Q: The target is an rRNA adenine N-6-methyltransferase family protein from Pseudomonadota, possibly just one domain: IPGDLNDAEVLEIGPGPGGLTRALLAAGARVTAIERDHRCIPALAELGEAFPGKLRVIEGDALEIDAASLFEGKPHIASNLPC

The starting binder is an antibody Fv: VH: QVQLPESGPRLVKPSETLSLTCSVSGESDIKSKYYWTWIRQHPGKGLEWIGNITFSGSTNYSPSLKTRLTISIDTSKNQFYLRLNSATAADTAVYYCARMPKGYIIYPGKPENSVVWGQGTTVTVSS VL: DIVMTQSPLSLPVTPGEPASISCRSSQSLNPEDPSYKLDWYLQKPGQSPQLLIYLISYLNSGVPDRFSGSGSGTYFTLKISRVEAEDVGVYYCMQRSHSPYTFGQGTKVEIK

Predicted structure:
């Protein structure tokens, strides 16, 4: 059901083409995604257009960026780690 | 809007310490999202990155300056500082502070306000 | 240190015509494609540098679409499709893939 996360801040590490990202946005989350692979950006951009103002994508490696520094509070953390 | 005025003595004698303050003013995003950066520009020449500091105090210095260089931050005053010991005429430059994001937004396009520079202050090292 | 070499160093232009500036790095900026941390700045006369393009090709806010960036490996290009009088100043590439961060020596664009 849309809105279950009620604009909760979610940090997603490695969204890839955005499978989990879509579910989070549909549930009402505000998603900040960290993605190394710029080839994923077209799919993520299409998804962001479907949920205006709810997605931003930051280039980089989460460890190098110090991803926790992107938030003052504690965001929910979602990860799609590669095998 | 965020502004980063630089301040400090404009004339420094050789062998003395060059000291500058960057004061962060205006509405600001989360400070831990940024590298708080010093850059200088020598007369008639290009830009040289000096180093940066994070909100937690972690520093990264240009190796050519590292032995003389200290960058520090006072989070309660919203200020960060440059100290460059044993100044020489080669340190004469316009000094800029800058706020640079740790991660750059690639969606949505044309993001606002990710990088902010101060207006610059000229420091002359001369007897 | 990674040396960034710009060409040309001086670029007189006629308004309305295209312009191109190249930047070459002394070594690969990111051996693991896809992201190269290569930015372009413009310093207009009497002003602080301003970010134009980040991560090779992403335009910063307020930057007109006549600007574009491209490149890979060790070779990067900034293009202006139709130069306007407000585009004069010194253009710098900067790499931030490896410490210390380094700038190119600058390209002065001026109206001829």
């Amino acid at each position: 059901i849309p809105g279950d996360l009620n604009d909760a801040e979610v940090l997603e590490i490695g969204p890839g083409p955005g499978g989990l990202t879509r579910a989070l946005l549909a549930a009402g989350a505000r998603v900040t995604a960290i993605e190394r692979d710029h080839r994923c950006i077209p799919a993520l951009a299409e998804l962001g257009e479907a949920f205006p103002g709810k997605l931003r994508v930051i280039e980089g490696d989460a460890l190098e960026i110090d991803a926790a520094s992107l938030f003052e509070g504690k965001p929910h953390i979602a990860s799609n780690l590669p095998c | 809007q965020v502004q980063l005025p630089e301040s400090g003595p404009r004339l420094v004698k050789p062998s003395e310490t060059l000291s500058l303050t960057c004061s962060v003013s205006g509405e600001s995003d989360i400070k831990s999202k940024y590298y708080w950066t010093w850059i200088r520009q020598h007369p008639g020449k290009g830009l040289e990155w000096i180093g940066n500091i994070t909100f937690s105090g972690s520093t990264n210095y240009s190796p050519s300056l590292k032995t003389r260089l200290t960058i520090s931050i006072d989070t309660s005053k919203n200020q960060f500082y440059l100290r460059l010991n044993s100044a020489t005429a080669a340190d004469t430059a316009v000094y800029y502070c800058a706020r640079m994001p740790k991660g750059y937004i690639i969606y949505p396009g044309k993001p606002e306000n990710s990088v902010v520079w101060g207006q610059g202050t000229t420091v002359t090292v001369s007897s | 240190d990674i040396v960034m070499t710009q060409s040309p160093l001086s670029l007189p232009v006629t308004p309305g015509e295209p312009a191109s500036i190249s930047c070459r790095s002394s070594q690969s900026l990111n051996p693991e494609d896809p992201s190269y941390k290569l930015d372009w700045y413009l310093q207009k006369p009497g002003q602080s540098p301003q970010l134009l393009i980040y991560l090779i090709s992403y335009l910063n806010s307020g930057v007109p679409d006549r600007f574009s960036g491209s490149g890979s490996g060790t070779y990067f290009t900034l293009k202006i499709s139709r130069v306007e009088a407000e585009d004069v100043g010194v253009y710098y590439c900067m790499q931030r893939s490896h410490s210390p961060y380094t700038f190119g020596q600058g390209t002065k664009v001026e109206i001829k």

Where do they meet?

A: Every structure and outcome here comes from prediction, not from measurement. Numbering is sequential along each chain; H: and L: mark the binder's heavy and light chains, and target residues have no prefix.

The site centers on the target strand from Leu55 to Glu59. CDR-H3 pairs with it backbone to backbone and reaches the helix bearing Ile41, Ala45 and Glu49. CDR-H1 lies near Ser69, while the light chain meets an acidic region including Glu59 and Glu64.

Q: What happens with tyrosine in place of L:Lys37?

A: It underperforms the parent, the best design so far, by a wide margin in silico. This CDR-L1 lysine forms a salt bridge with Glu64, which neutral tyrosine cannot replace. That loss may explain why no reliable binding mode emerges.

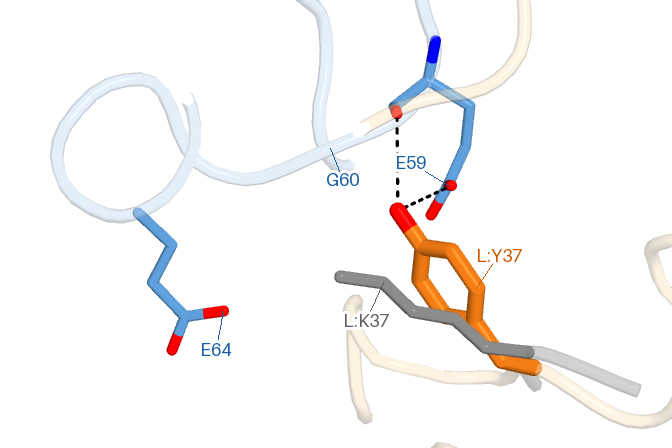
Tyrosine in place of L:Lys37 near Glu59 and Glu64, with the old side chain gray, the new orange and target residues blue. Dashes in these pictures mark polar contacts in a single prediction; the discussion ignores those that don't recur across predictions.

Q: And arginine in place of H:Ile30?

A: In silico it is about level with the parent, which stays. In CDR-H1, isoleucine rests against Phe71 and Glu72; arginine instead hydrogen-bonds to the backbone of Ala68, Ser69 and Phe71. Polar contacts apparently make up for the lost packing.

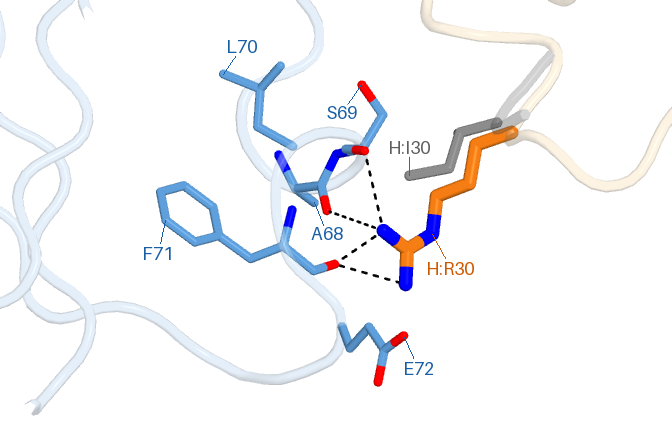
Arginine in place of H:Ile30 beside Ala68 to Glu72, with the parent overlaid on the new pose.

Q: What about asparagine in place of H:Lys102, in CDR-H3?

A: This variant underperforms in silico. Lysine's salt bridge to Asp66 gives way to a hydrogen bond with the Glu64 backbone and contact with Ile65. L:Asp33 gains a salt bridge to Arg36, seemingly without compensating.

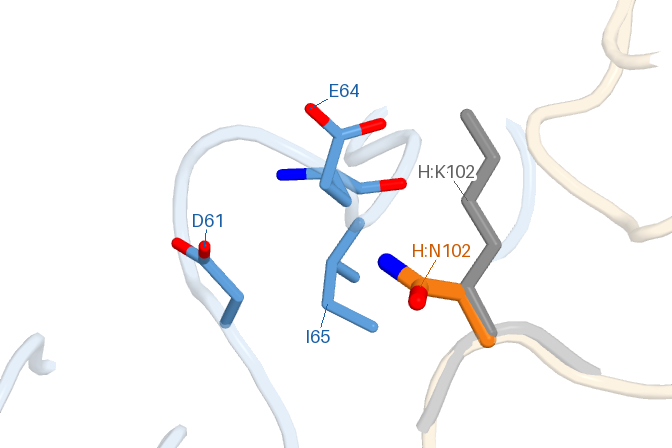
Asparagine in place of H:Lys102 near Asp61, Glu64 and Ile65, with the parent overlaid on the new pose.

Q: Arginine in place of L:Leu55?

A: It underperforms badly in silico. This CDR-L2 leucine lies against Glu59, so a positive charge looks attractive, but the model finds no convincing complex. The longer side chain may not fit.

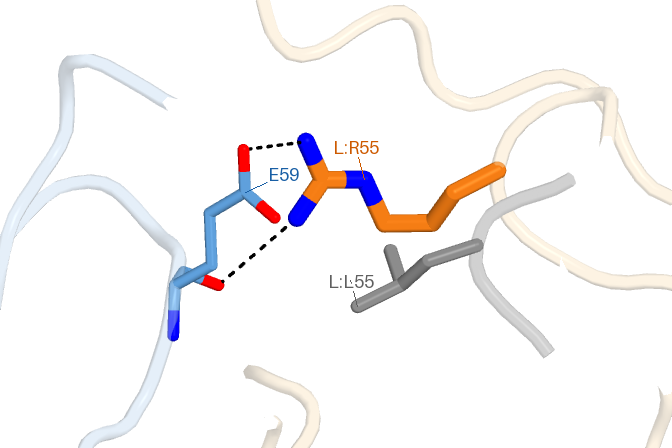
Arginine in place of L:Leu55 beside Glu59.

Q: How does arginine in place of H:Lys102 fare?

A: It underperforms by a large margin in silico. Despite keeping the charge, arginine loses the Asp66 salt bridge and bonds to the Glu64 backbone. CDR-L1 also loses contacts with Arg36, Asp37 and Glu59. Side-chain shape seems to matter here alongside charge.

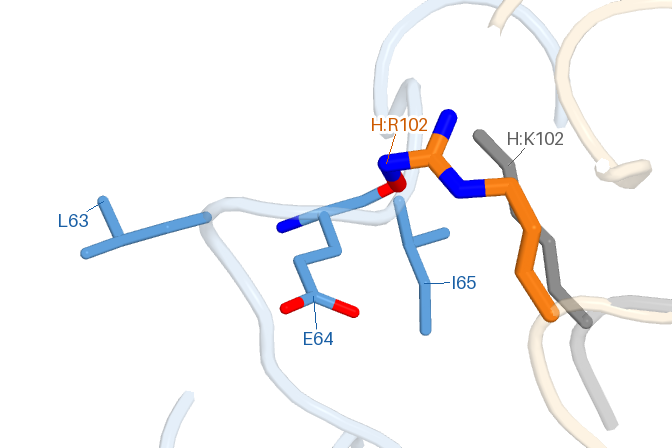
Arginine in place of H:Lys102 near Leu63, Glu64 and Ile65, with the parent overlaid on the new pose.

Q: Take alanine in place of H:Lys102 with glycine in place of H:Ile106.

A: The pair heavily underperforms in silico, with no dependable placement. Alanine cannot bridge to Asp66, and glycine removes the side chain nestled against Ile41, Val57 and Glu59. Either loss could be responsible.

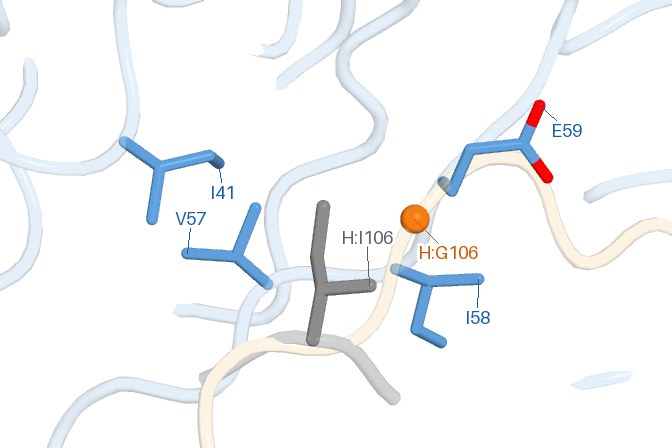
Glycine in place of H:Ile106 near Ile41, Val57 and Glu59, overlaid on the parent's pose.

Q: What does glycine in place of H:Tyr104 do?

A: In silico it greatly underperforms, and its pose is uncertain. Tyrosine's contact is a backbone hydrogen bond with Glu59, which glycine could also make, so contacts alone don't explain this. Added flexibility may unsettle CDR-H3.

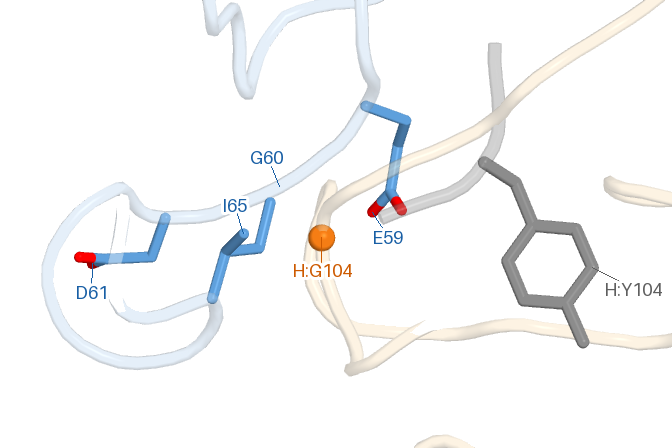
Glycine in place of H:Tyr104 near Glu59, Asp61 and Ile65, overlaid on the parent's pose.

Q: Asparagine in place of H:Ser32, plus phenylalanine in place of H:Ile106?

A: Together they underperform sharply in silico, giving no trustworthy complex. The small serine hydrogen-bonds with Ser69, and isoleucine sits against Ile41 and Val57. Both replacements are bulkier, so either might crowd the interface.

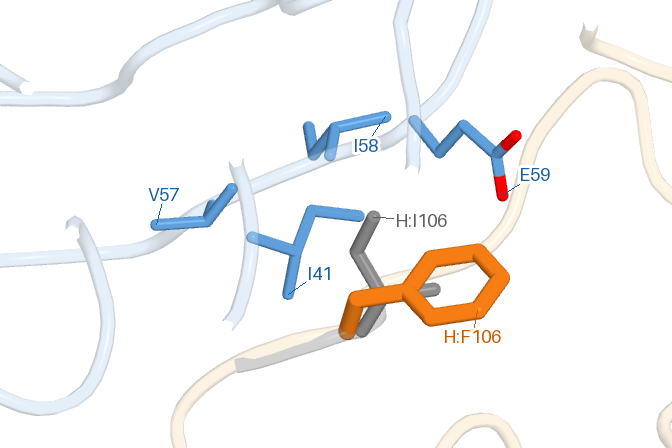
Phenylalanine in place of H:Ile106 near Ile41, Val57 and Glu59.

Q: What of asparagine in place of H:Tyr107, with tyrosine in place of L:Glu32?

A: The variant underperforms severely in silico and lacks a settled pose. H:Tyr107 covers Ala45, Gly48, Leu55 and Val57 and hydrogen-bonds to Glu49, a span too long for asparagine. L:Glu32 only grazes Arg36, making the heavy-chain change the likelier cause, though it isn't isolated.

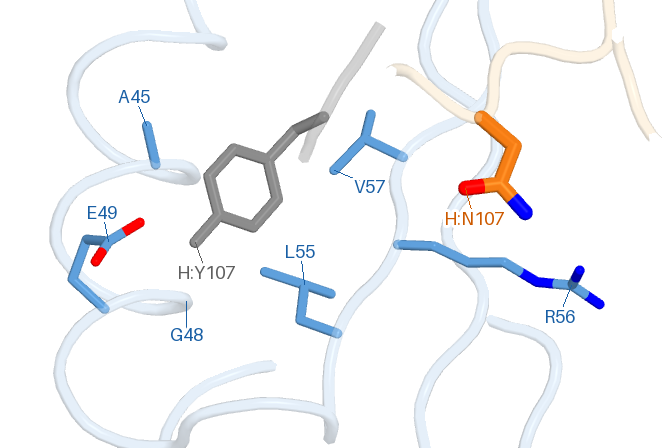
Asparagine in place of H:Tyr107 near Ala45, Glu49 and Val57, overlaid on the parent's pose.

Q: And glutamate in place of H:Tyr104?

A: It underperforms by a long way in silico, without a credible pose. The residue bonded to the Glu59 backbone now brings negative charge toward an acidic surface. Repulsion is plausible, though glycine's result suggests that losing the bulky side chain also matters.

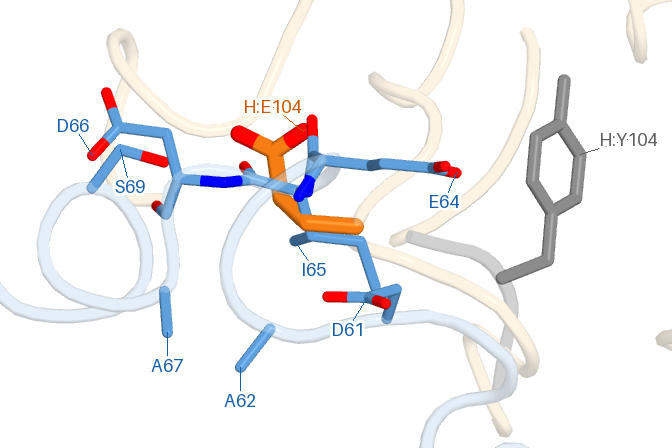
Glutamate in place of H:Tyr104 near Asp61, Glu64 and Asp66, overlaid on the parent's pose.

Q: Aspartate in place of H:Lys102?

A: In silico this underperforms drastically, and no firm docking is predicted. Reversing the charge removes the salt bridge and probably sets up repulsion with Asp66.

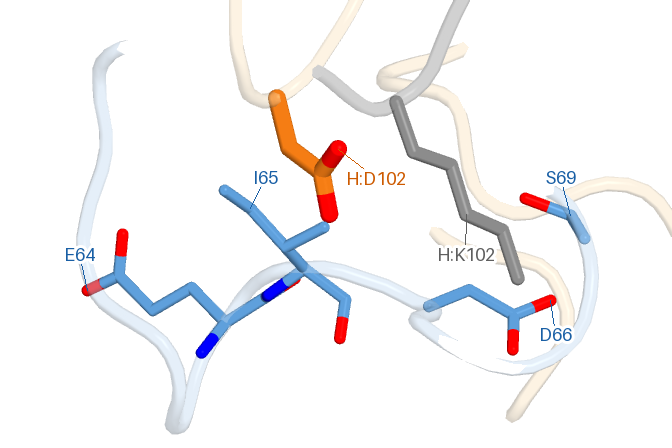
Aspartate in place of H:Lys102 near Glu64, Asp66 and Ser69.

Q: How about phenylalanine in place of H:Tyr104 and glutamine in place of H:Ile106?

A: The combination strongly underperforms in silico, leaving the pose unresolved. Phenylalanine drops only a hydroxyl, while glutamine puts a polar amide against hydrophobic Ile41 and Val57. The latter looks more disruptive, but their effects can't be separated.

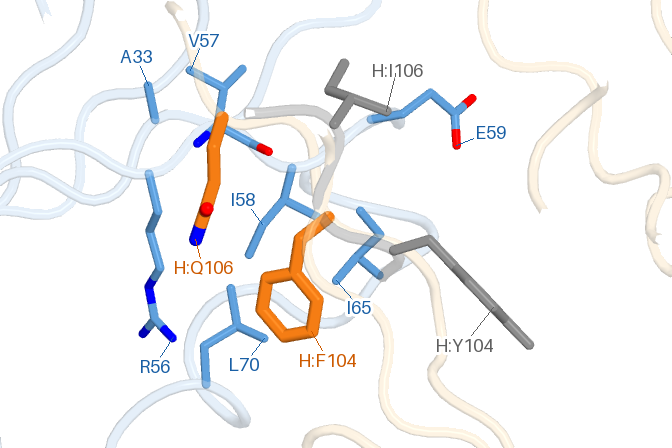
Phenylalanine in place of H:Tyr104 and glutamine in place of H:Ile106 near Val57, Ile58 and Glu59, overlaid on the parent's pose.

Q: Histidine in place of H:Gly103, with asparagine in place of L:Asp33?

A: This variant outperforms in silico and becomes the parent. Where glycine hardly reaches the target, histidine lies against Ile58 and Ile65 and hydrogen-bonds to the Asp66 backbone. L:Asn33 merely brushes Arg36, where aspartate had no stable contact.

Elsewhere, H:Ile105 meets Arg56 and L:Tyr58 bonds to Glu59, while H:Tyr104 loses its backbone bond and CDR-L1 loosens. Filling the space beside Ile58 plausibly helps, but the credit belongs to the pair.

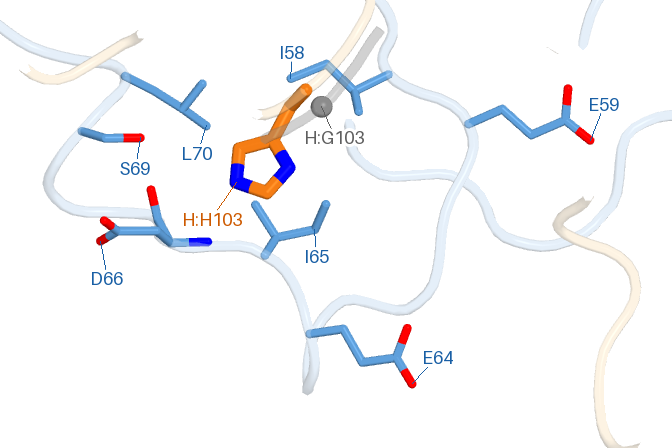
Histidine in place of H:Gly103 near Ile58, Ile65 and Asp66.

Q: What follows from isoleucine in place of both H:Tyr104 and H:Tyr107?

A: It underperforms the new parent in silico. H:Ile104 restores the backbone bond to Glu59. H:Ile107 keeps its pairing with Val57 and touches Leu44, Ala45 and Leu55, but loses the hydrogen bonds to Gly48 and Glu49. H:His103 also lets go of Asp66. These polar losses may outweigh the gains.

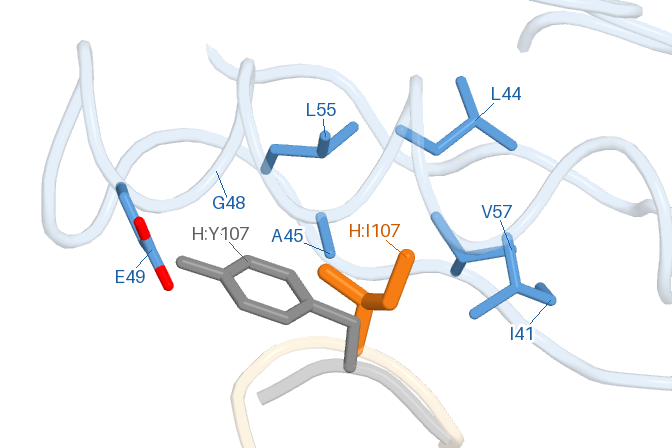
Isoleucine in place of H:Tyr107 near Leu44, Ala45, Glu49 and Val57.

Q: Valine in place of H:Ile106?

A: In silico it outperforms the parent and is carried forward. Valine keeps the backbone pairing with Val57 and the contacts with Ile41, Val57 and Glu59, giving up Ile58. No new contact explains the gain; a smaller branched side chain, well suited to strands, may simply fit more comfortably.

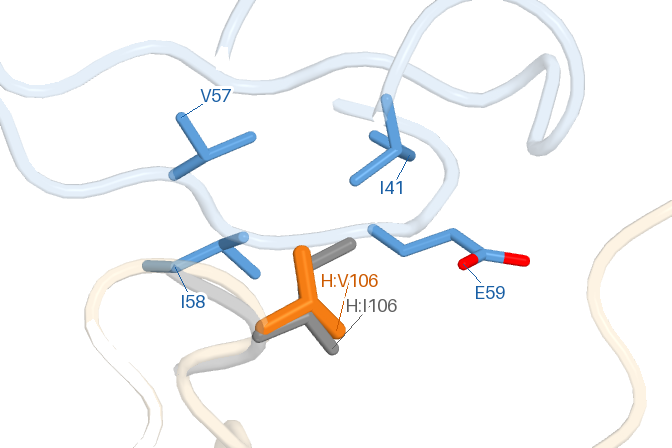
Valine in place of H:Ile106 near Ile41, Val57, Ile58 and Glu59.

Q: Tyrosine in place of H:Lys102, together with arginine in place of H:Val106?

A: They underperform by a wide margin in silico, with no reliable arrangement. Tyrosine removes the charge facing Asp66, and arginine puts a long, charged side chain against Ile41 and Val57. Either could be costly.

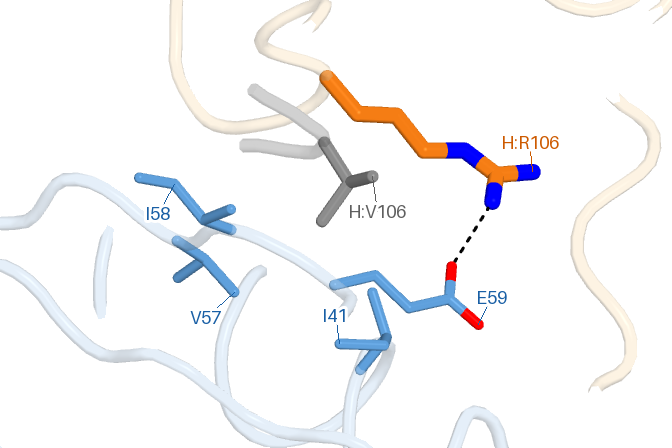
Arginine in place of H:Val106 near Ile41, Val57 and Glu59.

Q: And arginine in place of both H:Ser32 and H:Pro108?

A: This heavily underperforms in silico, and the model cannot place it with confidence. Serine sits close against Ser69, where arginine may be too large. Proline rests on Arg56, so replacing it could both loosen CDR-H3 and bring like charges together.

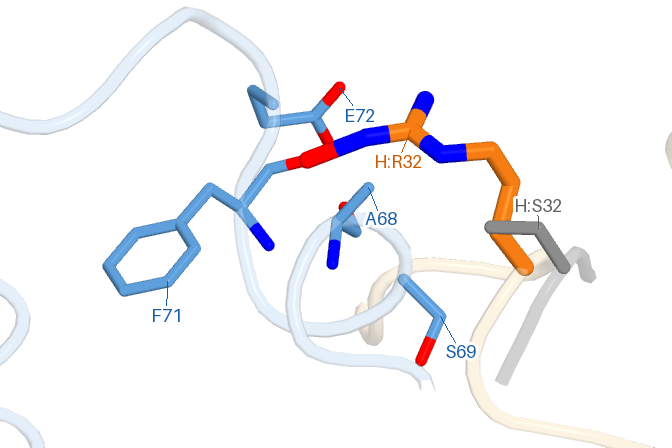
Arginine in place of H:Ser32 near Ser69, Phe71 and Glu72.

Q: What about serine in place of H:Tyr107?

A: The variant underperforms in silico, so the parent stays. Serine hydrogen-bonds to the backbone of Leu55 and Val57 but no longer reaches the helix. H:Pro108 shifts from Arg56 to Ala45 and Glu49, apparently an incomplete substitute for the ring and hydroxyl.

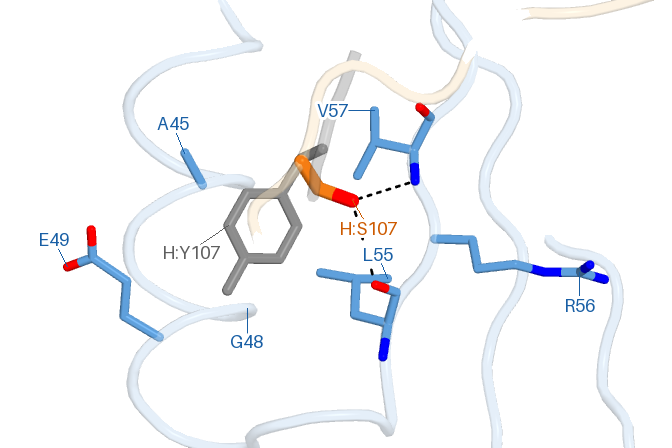
Serine in place of H:Tyr107 near Ala45, Glu49, Leu55 and Val57.

Q: Which design is best overall?

A: The one carrying H:His103, H:Val106 and L:Asn33, which far outperforms the start in silico and has a confidently predicted interface.

Its sequence is: VH: QVQLPESGPRLVKPSETLSLTCSVSGESDIKSKYYWTWIRQHPGKGLEWIGNITFSGSTNYSPSLKTRLTISIDTSKNQFYLRLNSATAADTAVYYCARMPKHYIVYPGKPENSVVWGQGTTVTVSS VL: DIVMTQSPLSLPVTPGEPASISCRSSQSLNPENPSYKLDWYLQKPGQSPQLLIYLISYLNSGVPDRFSGSGSGTYFTLKISRVEAEDVGVYYCMQRSHSPYTFGQGTKVEIK

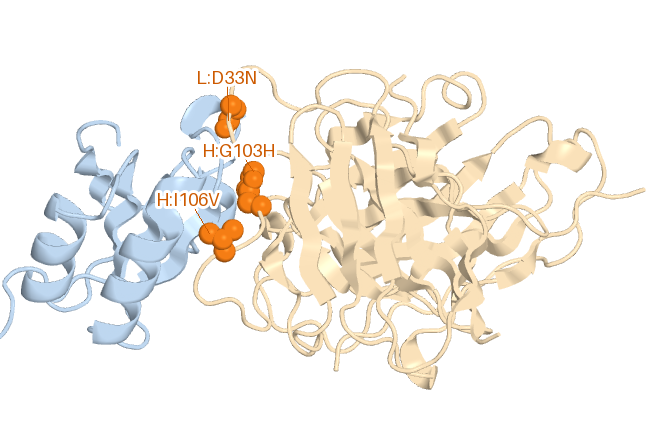
The final complex, with the target pale blue, the binder pale orange and side chains that differ from the start as orange spheres.

Q: What does this target want from a binder?

A: The predictions favor a CDR-H3 that pairs with the Val57 backbone and covers the surface on either side. They prefer a compact, branched hydrophobe at H:106 against Ile41, valine above isoleucine, and tyrosine at H:107 reaching Glu49. At H:102, lysine facing Asp66 beats every alternative tried, even arginine. Histidine at H:103, against Ile58 and Ile65, looks useful, though it appears only alongside L:Asn33.

Around this core, H:30 accepts isoleucine or arginine, and L:Tyr58 bonds to Glu59. H:Ser32 and H:Pro108 seem worth keeping, although they change only in pairs. The predictions argue against glycine or glutamate at H:104, tyrosine at L:37 and arginine at L:55. With less certainty, since those changes also come in pairs, they disfavor glycine and bulky or polar side chains at H:106.